# Fitting a minibinder to a helical face of a Hungatella ATPase

This site on an ATPase from Hungatella poses a mixed chemical problem. Its helices expose tyrosines, a tryptophan and several aliphatic side chains, interspersed with polar and charged groups. A binder has to cover the greasy surface while leaving those groups with partners or access to water.

Target sequence: MNCSALYFLYWPYYMENIVYMELLRRGYQVTVGKSGEREVDFIGARQKEKLYIQVFYLLASADTISRKFGVYDLIRDNYPKYVVSMDEFDFGRNGIKHKNIREFL

Starting binder, 75 residues: DERELWDRAIEIGVEAYRKAPKEKRENIADFGIEAIYPAQGGDPEGFERALRRYEKAIPSMREAIARHREIARQL

Predicted starting complex, target first:
């Protein structure tokens, strides 16, 4: 098996683990998506604060960008909404913030 | 470049573990170690350094670390 291919295939999983631990470190109670509908990767809640996070390795295509940002079309509240990836370019749009994972952490 | 990410992931994992309820700690230990697996494929010495940092910071993770070393050897 090609080690480079295996390494690439596991990156989204590892990034999700890092973000999950960071939310716990910040003191959030973390929910993984909505029950029965997995619209958002993580929902962090503490006291009266809430935030939403989508995670992806690289936003390399318009289809990927549409999916990761488009999930927020169904969430009409004003709580902060993020997409976190390895991209150095800022893909933020429509009030949704993009963060490079190093900046998020 | 990835080295900085792994160093930060280690710090996050240690702090998350320390803050966790006792019943969740083994799960968080597994997640923290798994977050640095890409280093095993790209920087094996960095991976081992990271495991030793976890063990030094949280000695109770020794068994989790031993499991993950064995898994990594089989990959």
């Amino acid at each position: 098996m090609n080690c480079s291919a295996l390494y690439f295939l596991y990156w989204p999983y590892y990034m999700e683990n890092i973000v999950y631990m960071e939310l716990l470190r910040r003191g959030y109670q973390v929910t993984v998506g909505k029950s029965g509908e997995r619209e958002v990767d993580f929902i962090g809640a503490r006291q009266k604060e809430k935030l939403y996070i989508q995670v992806f390795y690289l936003l390399a295509s318009a289809d990927t960008i549409s999916r990761k940002f488009g999930v927020y079309d169904l969430i009409r509240d004003n709580y902060p909404k993020y997409v976190v990836s390895m991209d150095e370019f800022d893909f933020g749009r429509n009030g949704i913030k993009h963060k490079n994972i190093r900046e998020f952490l | 470049d990835e080295r900085e990410l792994w160093d930060r992931a280690i710090e996050i994992g240690v702090e998350a573990y320390r803050k966790a309820p006792k019943e969740k700690r083994e799960n968080i230990a597994d997640f923290g170690i798994e977050a640095i697996y890409p280093a095993q494929g790209g920087d094996p010495e960095g991976f081992e350094r990271a495991l030793r940092r976890y063990e030094k910071a949280i000695p109770s993770m020794r068994e989790a670390i031993a499991r993950h070393r064995e898994i990594a050897r089989q990959l």

Every structure and effect described here is computed, not measured.

At the start, the binder's first helix runs from target Y7 and W11 across I18 and M21 to R25 and L105. Its second helix lies alongside, meeting target residues that include Y13, Y14, Y20 and L24. Each variant is made from the current lead, the best design so far, and compared with it.

## 1. F31R

With F31R, predicted binding to the target gets better. On the binder's second helix, F31 rests against target Y20. Arginine keeps that contact and also lies against target N17, forming a hydrogen bond with it. The likely advantage is that its long stem can cover a ring while its tip serves a polar neighbour. F31R is carried forward.

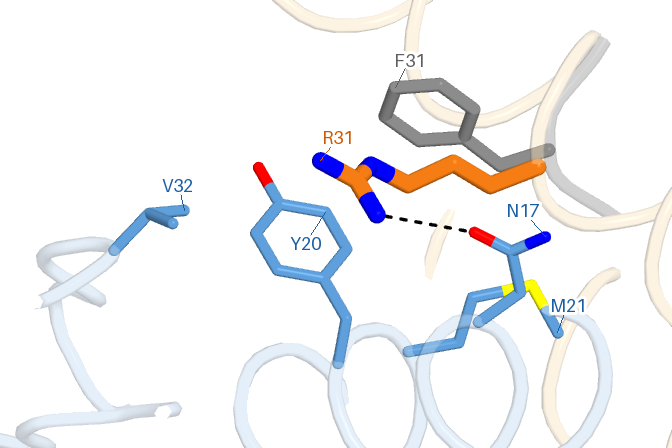
F31R beside target N17, Y20 and M21, with the old side chain gray, the new one orange and target residues blue. Dashes in these pictures mark polar contacts in a single prediction; the text counts only contacts that most of the models share.

## 2. E15W

The prediction for E15W is impaired binding. Binder E15, on the first helix, forms a salt bridge with target R25. Tryptophan still touches R25 but cannot pair with its charge, and binder K19 also loses its hold there, including a hydrogen bond to the target backbone. The bulky ring may disturb this edge of the interface. E15 stays.

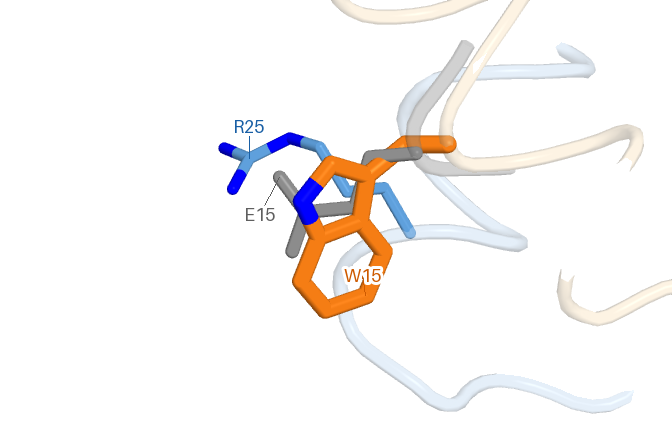
E15W next to target R25.

## 3. D1S+I12L+R31K

Given D1S+I12L+R31K, the variant is expected to fall far short of the current lead in binding. In the lead, binder D1 only grazes target R102, I12 nestles among target M21, E22, R25 and L105, and R31 hydrogen-bonds to target N17. The variant has no reliable placement and is dropped. Two mutations look conservative, but none of the three can be blamed individually.

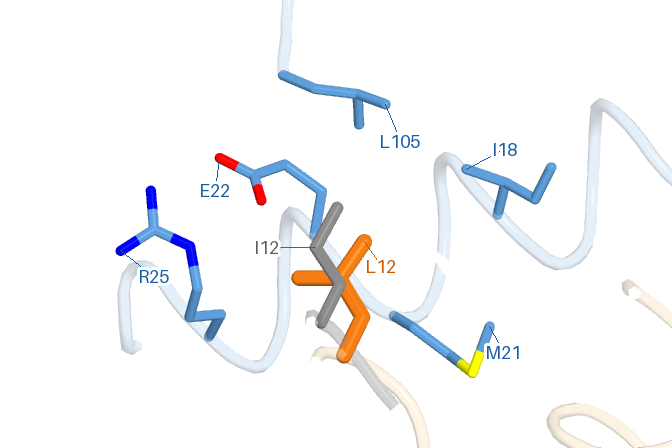
I12L among target I18, M21, E22, R25 and L105.

## 4. A9L+R31L+G41M

A9L+R31L+G41M greatly weakens predicted binding. Beforehand, binder A9 touches target I18, while G41 on the second helix has no consistent partner. Leucine at binder position 31 cannot reproduce arginine's hydrogen bond to target N17, which may contribute. With several mutations and no dependable pose, the cause remains open, and the lead is unchanged.

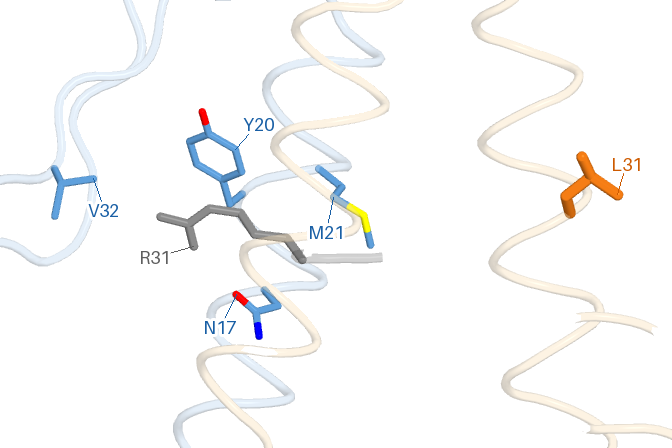
R31L near target N17, Y20 and M21, with the variant laid onto the earlier design's pose.

## 5. A9W

The binder bearing A9W is predicted to engage the target less tightly than the current lead does. Tryptophan keeps alanine's contact with target I18 and reaches L105, and binder I12 also gains I18. Earlier in the first helix, however, E2 loses target W11 and L5 loses target I18. The large ring plausibly makes room at its neighbours' expense, and A9 is retained.

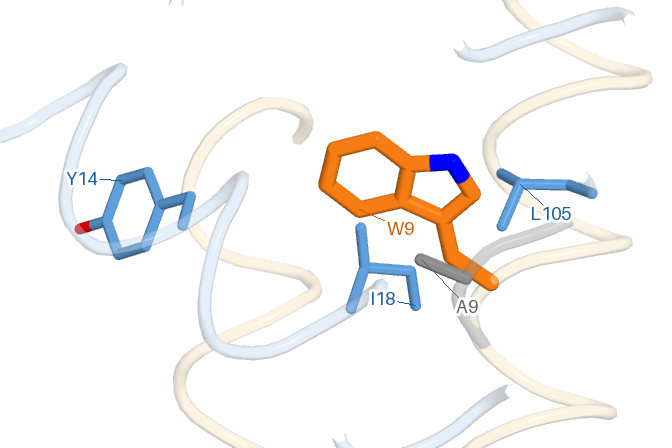
A9W with target Y14, I18 and L105.

## 6. I12L+R31L+Y37F

Predicted binding with I12L+R31L+Y37F worsens sharply. The mutations alter the branching of binder I12 beside target M21, remove the polar tip that bonds to target N17, and take the hydroxyl from binder Y37, which leans on target Y14. No trustworthy pose emerges to separate these effects, and the set is discarded.

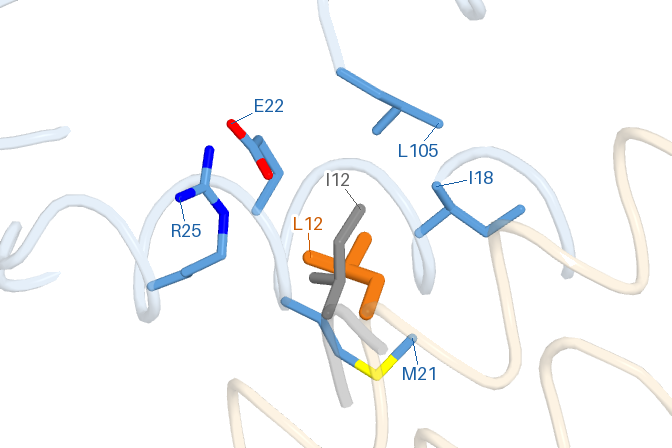
I12L beside target I18, M21, E22, R25 and L105.

## 7. A16Y

When it comes to A16Y, modelled binding gets much worse. Binder A16, on the first helix, places its methyl group against target M21. A tyrosine may simply be too large for that space, although the variant cannot be placed well enough to show a clash. The lead keeps alanine.

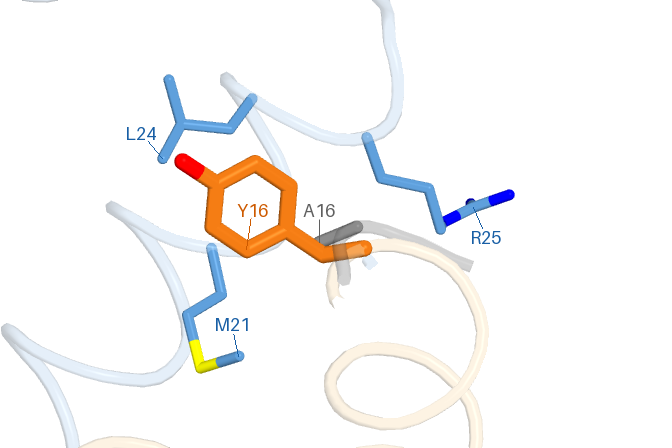
A16Y facing target M21, L24 and R25.

## 8. Y37Q

The computed result for Y37Q is severely impaired binding. In the lead, binder Y37 on the second helix lies against target Y14. A flexible polar amide may be a poor partner for that aromatic surface, but the variant's pose is too uncertain to confirm this. The mutation is not kept.

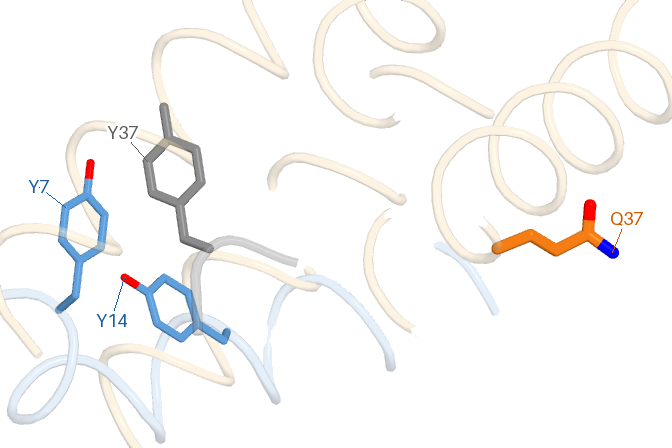
Y37Q near target Y7 and Y14, with the variant laid onto the earlier design's pose.

## 9. Y37V

Given Y37V, the variant is expected to roughly equal the current lead in binding. Valine maintains the contact with target Y14 and adds Y7, while binder K19 stops resting against target R25. A compact nonpolar group can apparently stand in for the ring in this setting. With no clear gain, Y37 stays.

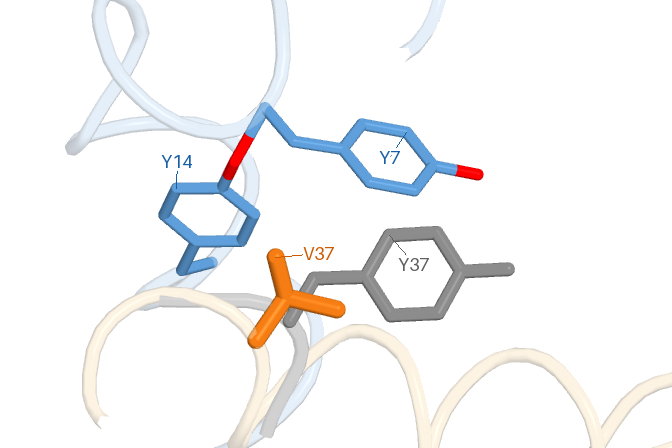
Y37V with target Y7 and Y14.

## 10. E34Q

E34Q strengthens predicted binding. On the second helix, binder E34 touches and hydrogen-bonds to target Y13. Glutamine instead lies against target Y10 and bonds to N17, perhaps because its neutral amide can both donate and accept hydrogen bonds.

Other contacts rearrange as well. Binder L5 trades target I18 for I101, and binder Y37 and P38 gain target L6 and Y10 respectively, while binder E2 loses target W11. The current lead becomes F31R+E34Q.

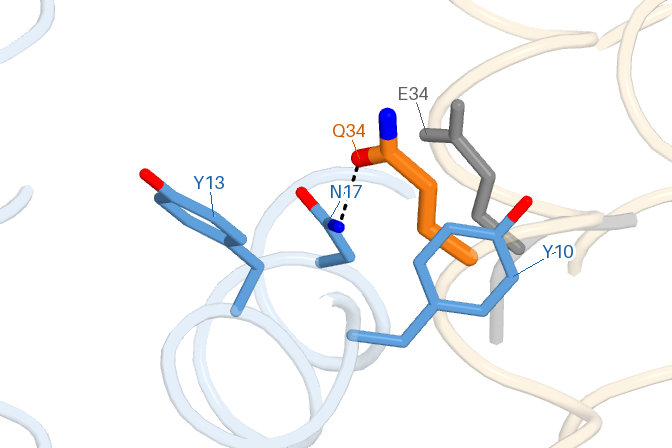
E34Q among target Y10, Y13 and N17.

## 11. Y37L

The binder bearing Y37L is modelled as engaging the target far less tightly than the current lead. In this lead, binder Y37 touches target C3, L6, Y7 and Y10 and hydrogen-bonds to the C3 backbone. Leucine reaches only target Y14. Binder Q34 and H68 also lose target Y10, despite first-helix gains at target Y7 and W11.

Y37 stays. Valine was tolerated in the earlier lead, so the difference may reflect side-chain shape or the tyrosine's larger role after E34Q.

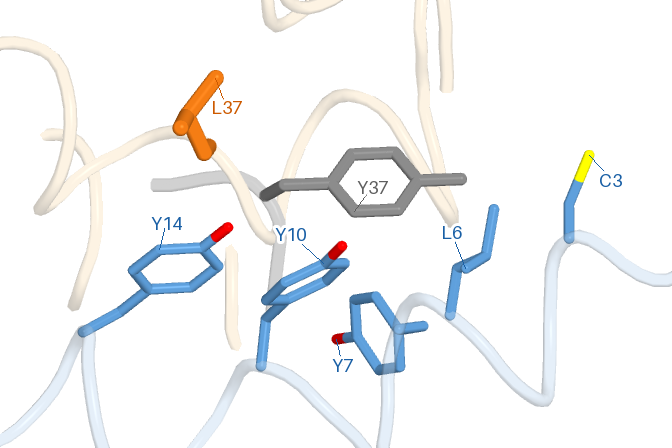
Y37L with target C3, L6, Y7, Y10 and Y14.

## 12. H68L

Computed binding with H68L worsens. Binder H68, on the fourth helix, touches target Y10 and hydrogen-bonds to it, whereas leucine finds no lasting partner. Binder P38, A72 and L75 also lose target Y10, L6 and A5 respectively. Histidine's polar ring probably helps hold this helix against the target in this pose, and it is retained.

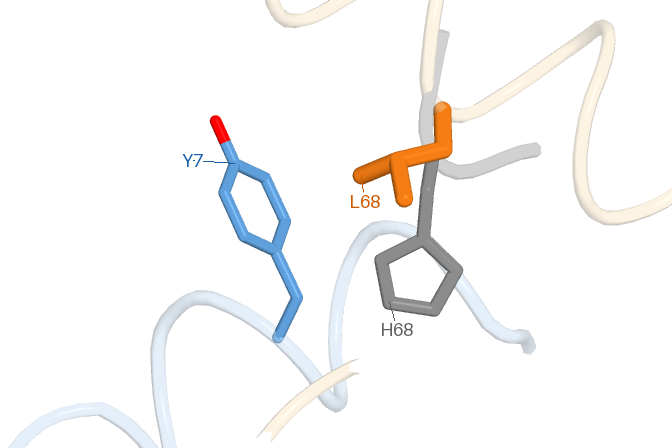
H68L and target Y7, with the old binder laid onto the new pose.

## 13. E15D+I28M+Q34E

With E15D+I28M+Q34E, predicted binding gets much worse. Binder D15 preserves the salt bridge to target R25, and M28 keeps target L24 while adding M21. Binder E34 returns to target Y13, giving up Y10 and N17, and binder H68 loses its hydrogen bond to target Y10. Undoing E34Q probably contributes, though the other mutations may share the cost. None is kept.

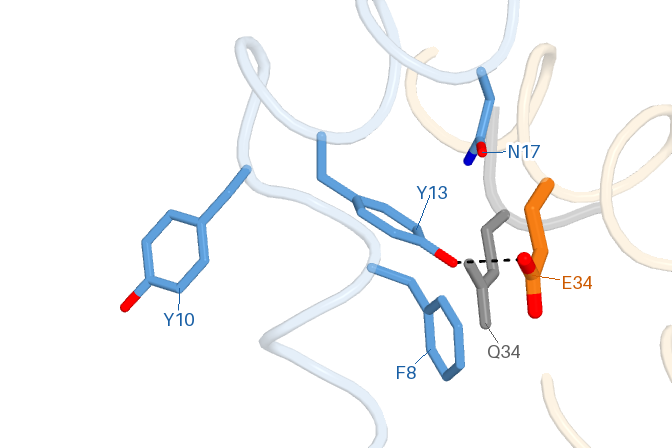
Q34E near target F8, Y10, Y13 and N17.

## 14. G42S

For G42S, the prediction is strongly impaired binding. Binder G42, on the second helix, only brushes target Y7, and serine makes no persistent contact. Binder Q34 switches from target Y10 to Y13, and binder Y37 loses target L6. The local contacts do not explain so large a loss, though glycine may allow a backbone shape or close approach that serine disfavors. G42 remains.

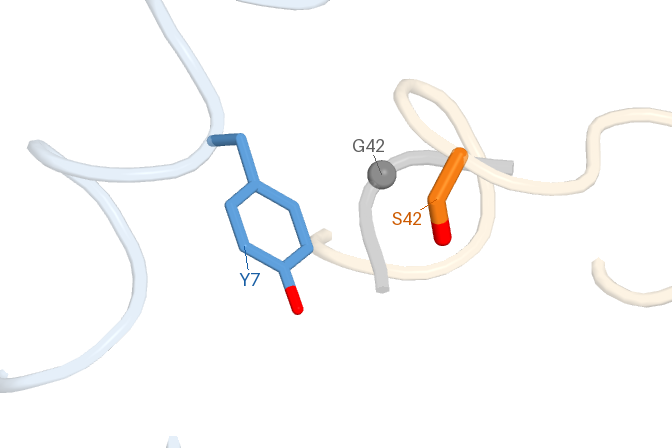
G42S near target Y7.

## 15. Q34L

Given Q34L, binding is expected to fall short of the current lead's. Leucine still touches target Y10 but cannot hydrogen-bond to N17, and binder Y37 and P38 lose target L6 and Y10 respectively. Glutamate also lacks the N17 bond, which suggests that this interaction is part of glutamine's advantage. Q34 is retained.

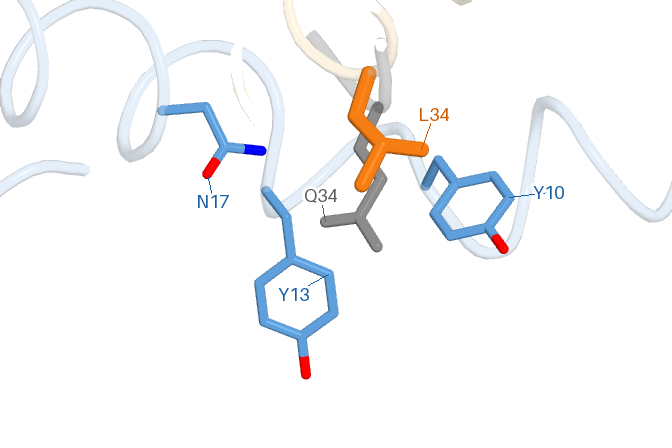
Q34L beside target Y10, Y13 and N17.

## 16. W6F+G13A+Q40I

W6F+G13A+Q40I strengthens modelled binding. On the first helix, binder W6 has no stable contact in the lead, whereas the smaller F6 settles against target W11 and Y14. Binder A13 puts a methyl group against target M21, which glycine hardly reaches, and alanine generally favors a helix. Binder position 40 has no regular partner before or after.

The pose shifts, with binder E2 regaining target Y7 and W11 while binder L5 loses target I101 and Q34 loses target Y10. A better nonpolar fit along the first helix is a plausible explanation, but no mutation is tested alone. All three are carried forward.

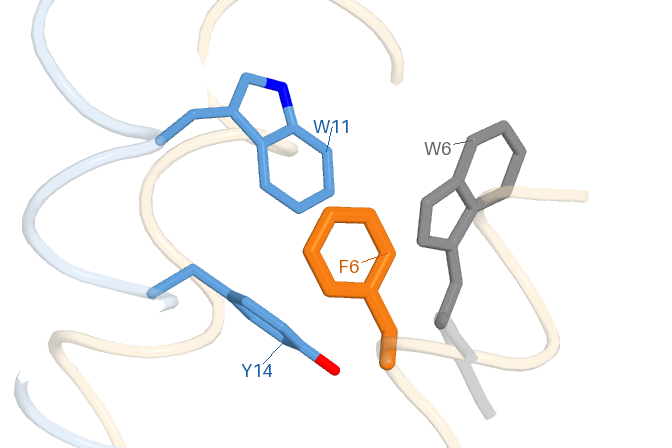
W6F with target W11 and Y14.

## 17. E15R

The binder bearing E15R is predicted to engage the target about as tightly as the current lead does. Arginine still lies along target R25, but like charges now replace the salt bridge. Target Y14 gains binder P38 and loses binder A9. The charge pair therefore seems dispensable here, and the earlier loss with tryptophan may owe more to shape or to the lost hydrogen bond from binder K19. E15 stays.

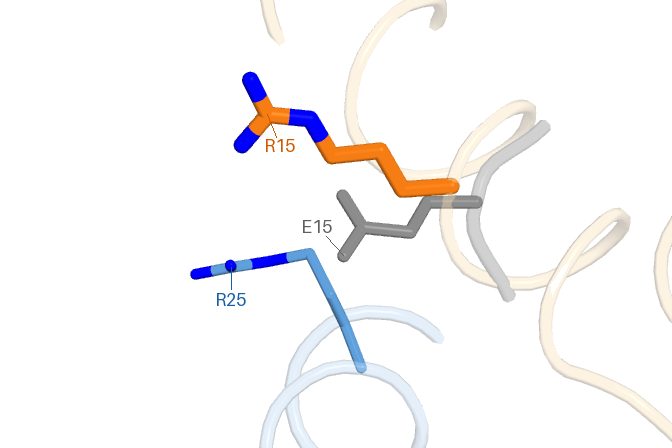
E15R alongside target R25.

## 18. K24I

Predicted binding with K24I holds about level. Binder K24, on the second helix, has no sustained contact, while isoleucine reaches target L24. The nonpolar pairing is chemically reasonable but perhaps too peripheral to matter, and it is not adopted.

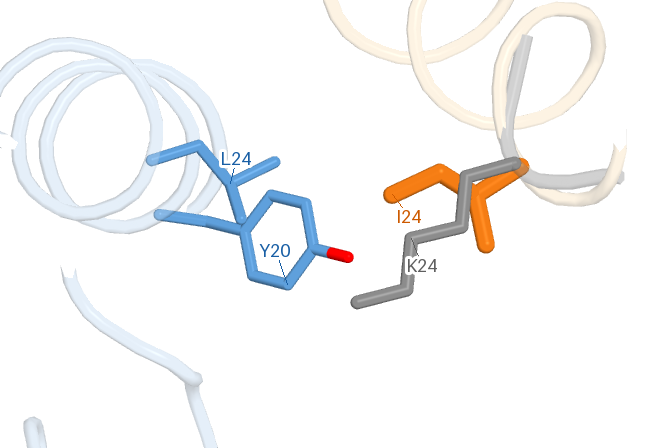
Binder mutation K24I near target Y20 and L24.

## The resulting design

The best design overall carries W6F+G13A+R31's parent mutation F31R+E34Q+Q40I. It is predicted to bind far better than the starting design, and its interface is modelled with confidence.

Final sequence: DERELFDRAIEIAVEAYRKAPKEKRENIADRGIQAIYPAIGGDPEGFERALRRYEKAIPSMREAIARHREIARQL

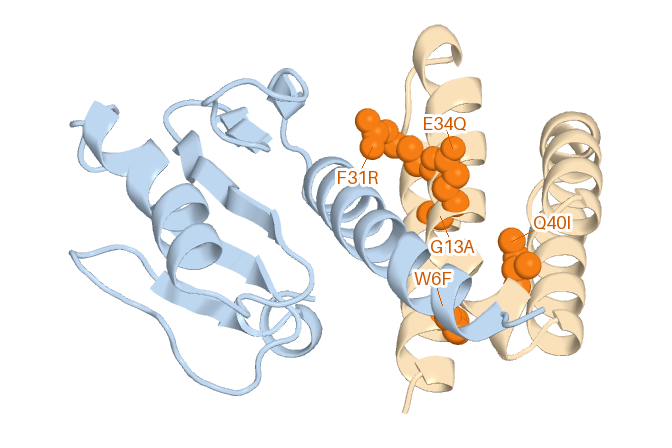
The final complex, with the target pale blue, the binder pale orange and side chains that differ from the start as orange spheres.

## What this target wants from a binder

The predictions favor a closely fitted nonpolar face on the first helix. Binder L5 and F6 cover target W11 and Y14, while binder I12 spans target I18, M21, E22, R25 and L105. Small residues suit binder positions 9, 13 and 16, facing target I18 and M21. At the ends, binder E2 hydrogen-bonds to target Y7 and binder K19 to the backbone of target R25.

On the second helix, the predictions favor polar partners for target N17: arginine at 31 and glutamine at 34, each supported by a single mutation. Binder Y37 and P38 cover target Y10. G42 and H68 are worth keeping in the binder, although both were tested before the last pose shift and neither is among the final contacts.

The predictions argue against large aromatics at binder positions 9, 15 and 16, glutamate or leucine at 34, and glutamine or leucine at 37. I12L, R31K and R31L appear only in unfavorable combinations, so they remain suspect without being individually implicated. Reversing the charge at binder position 15 or adding a nonpolar contact at 24 makes little difference to predicted binding.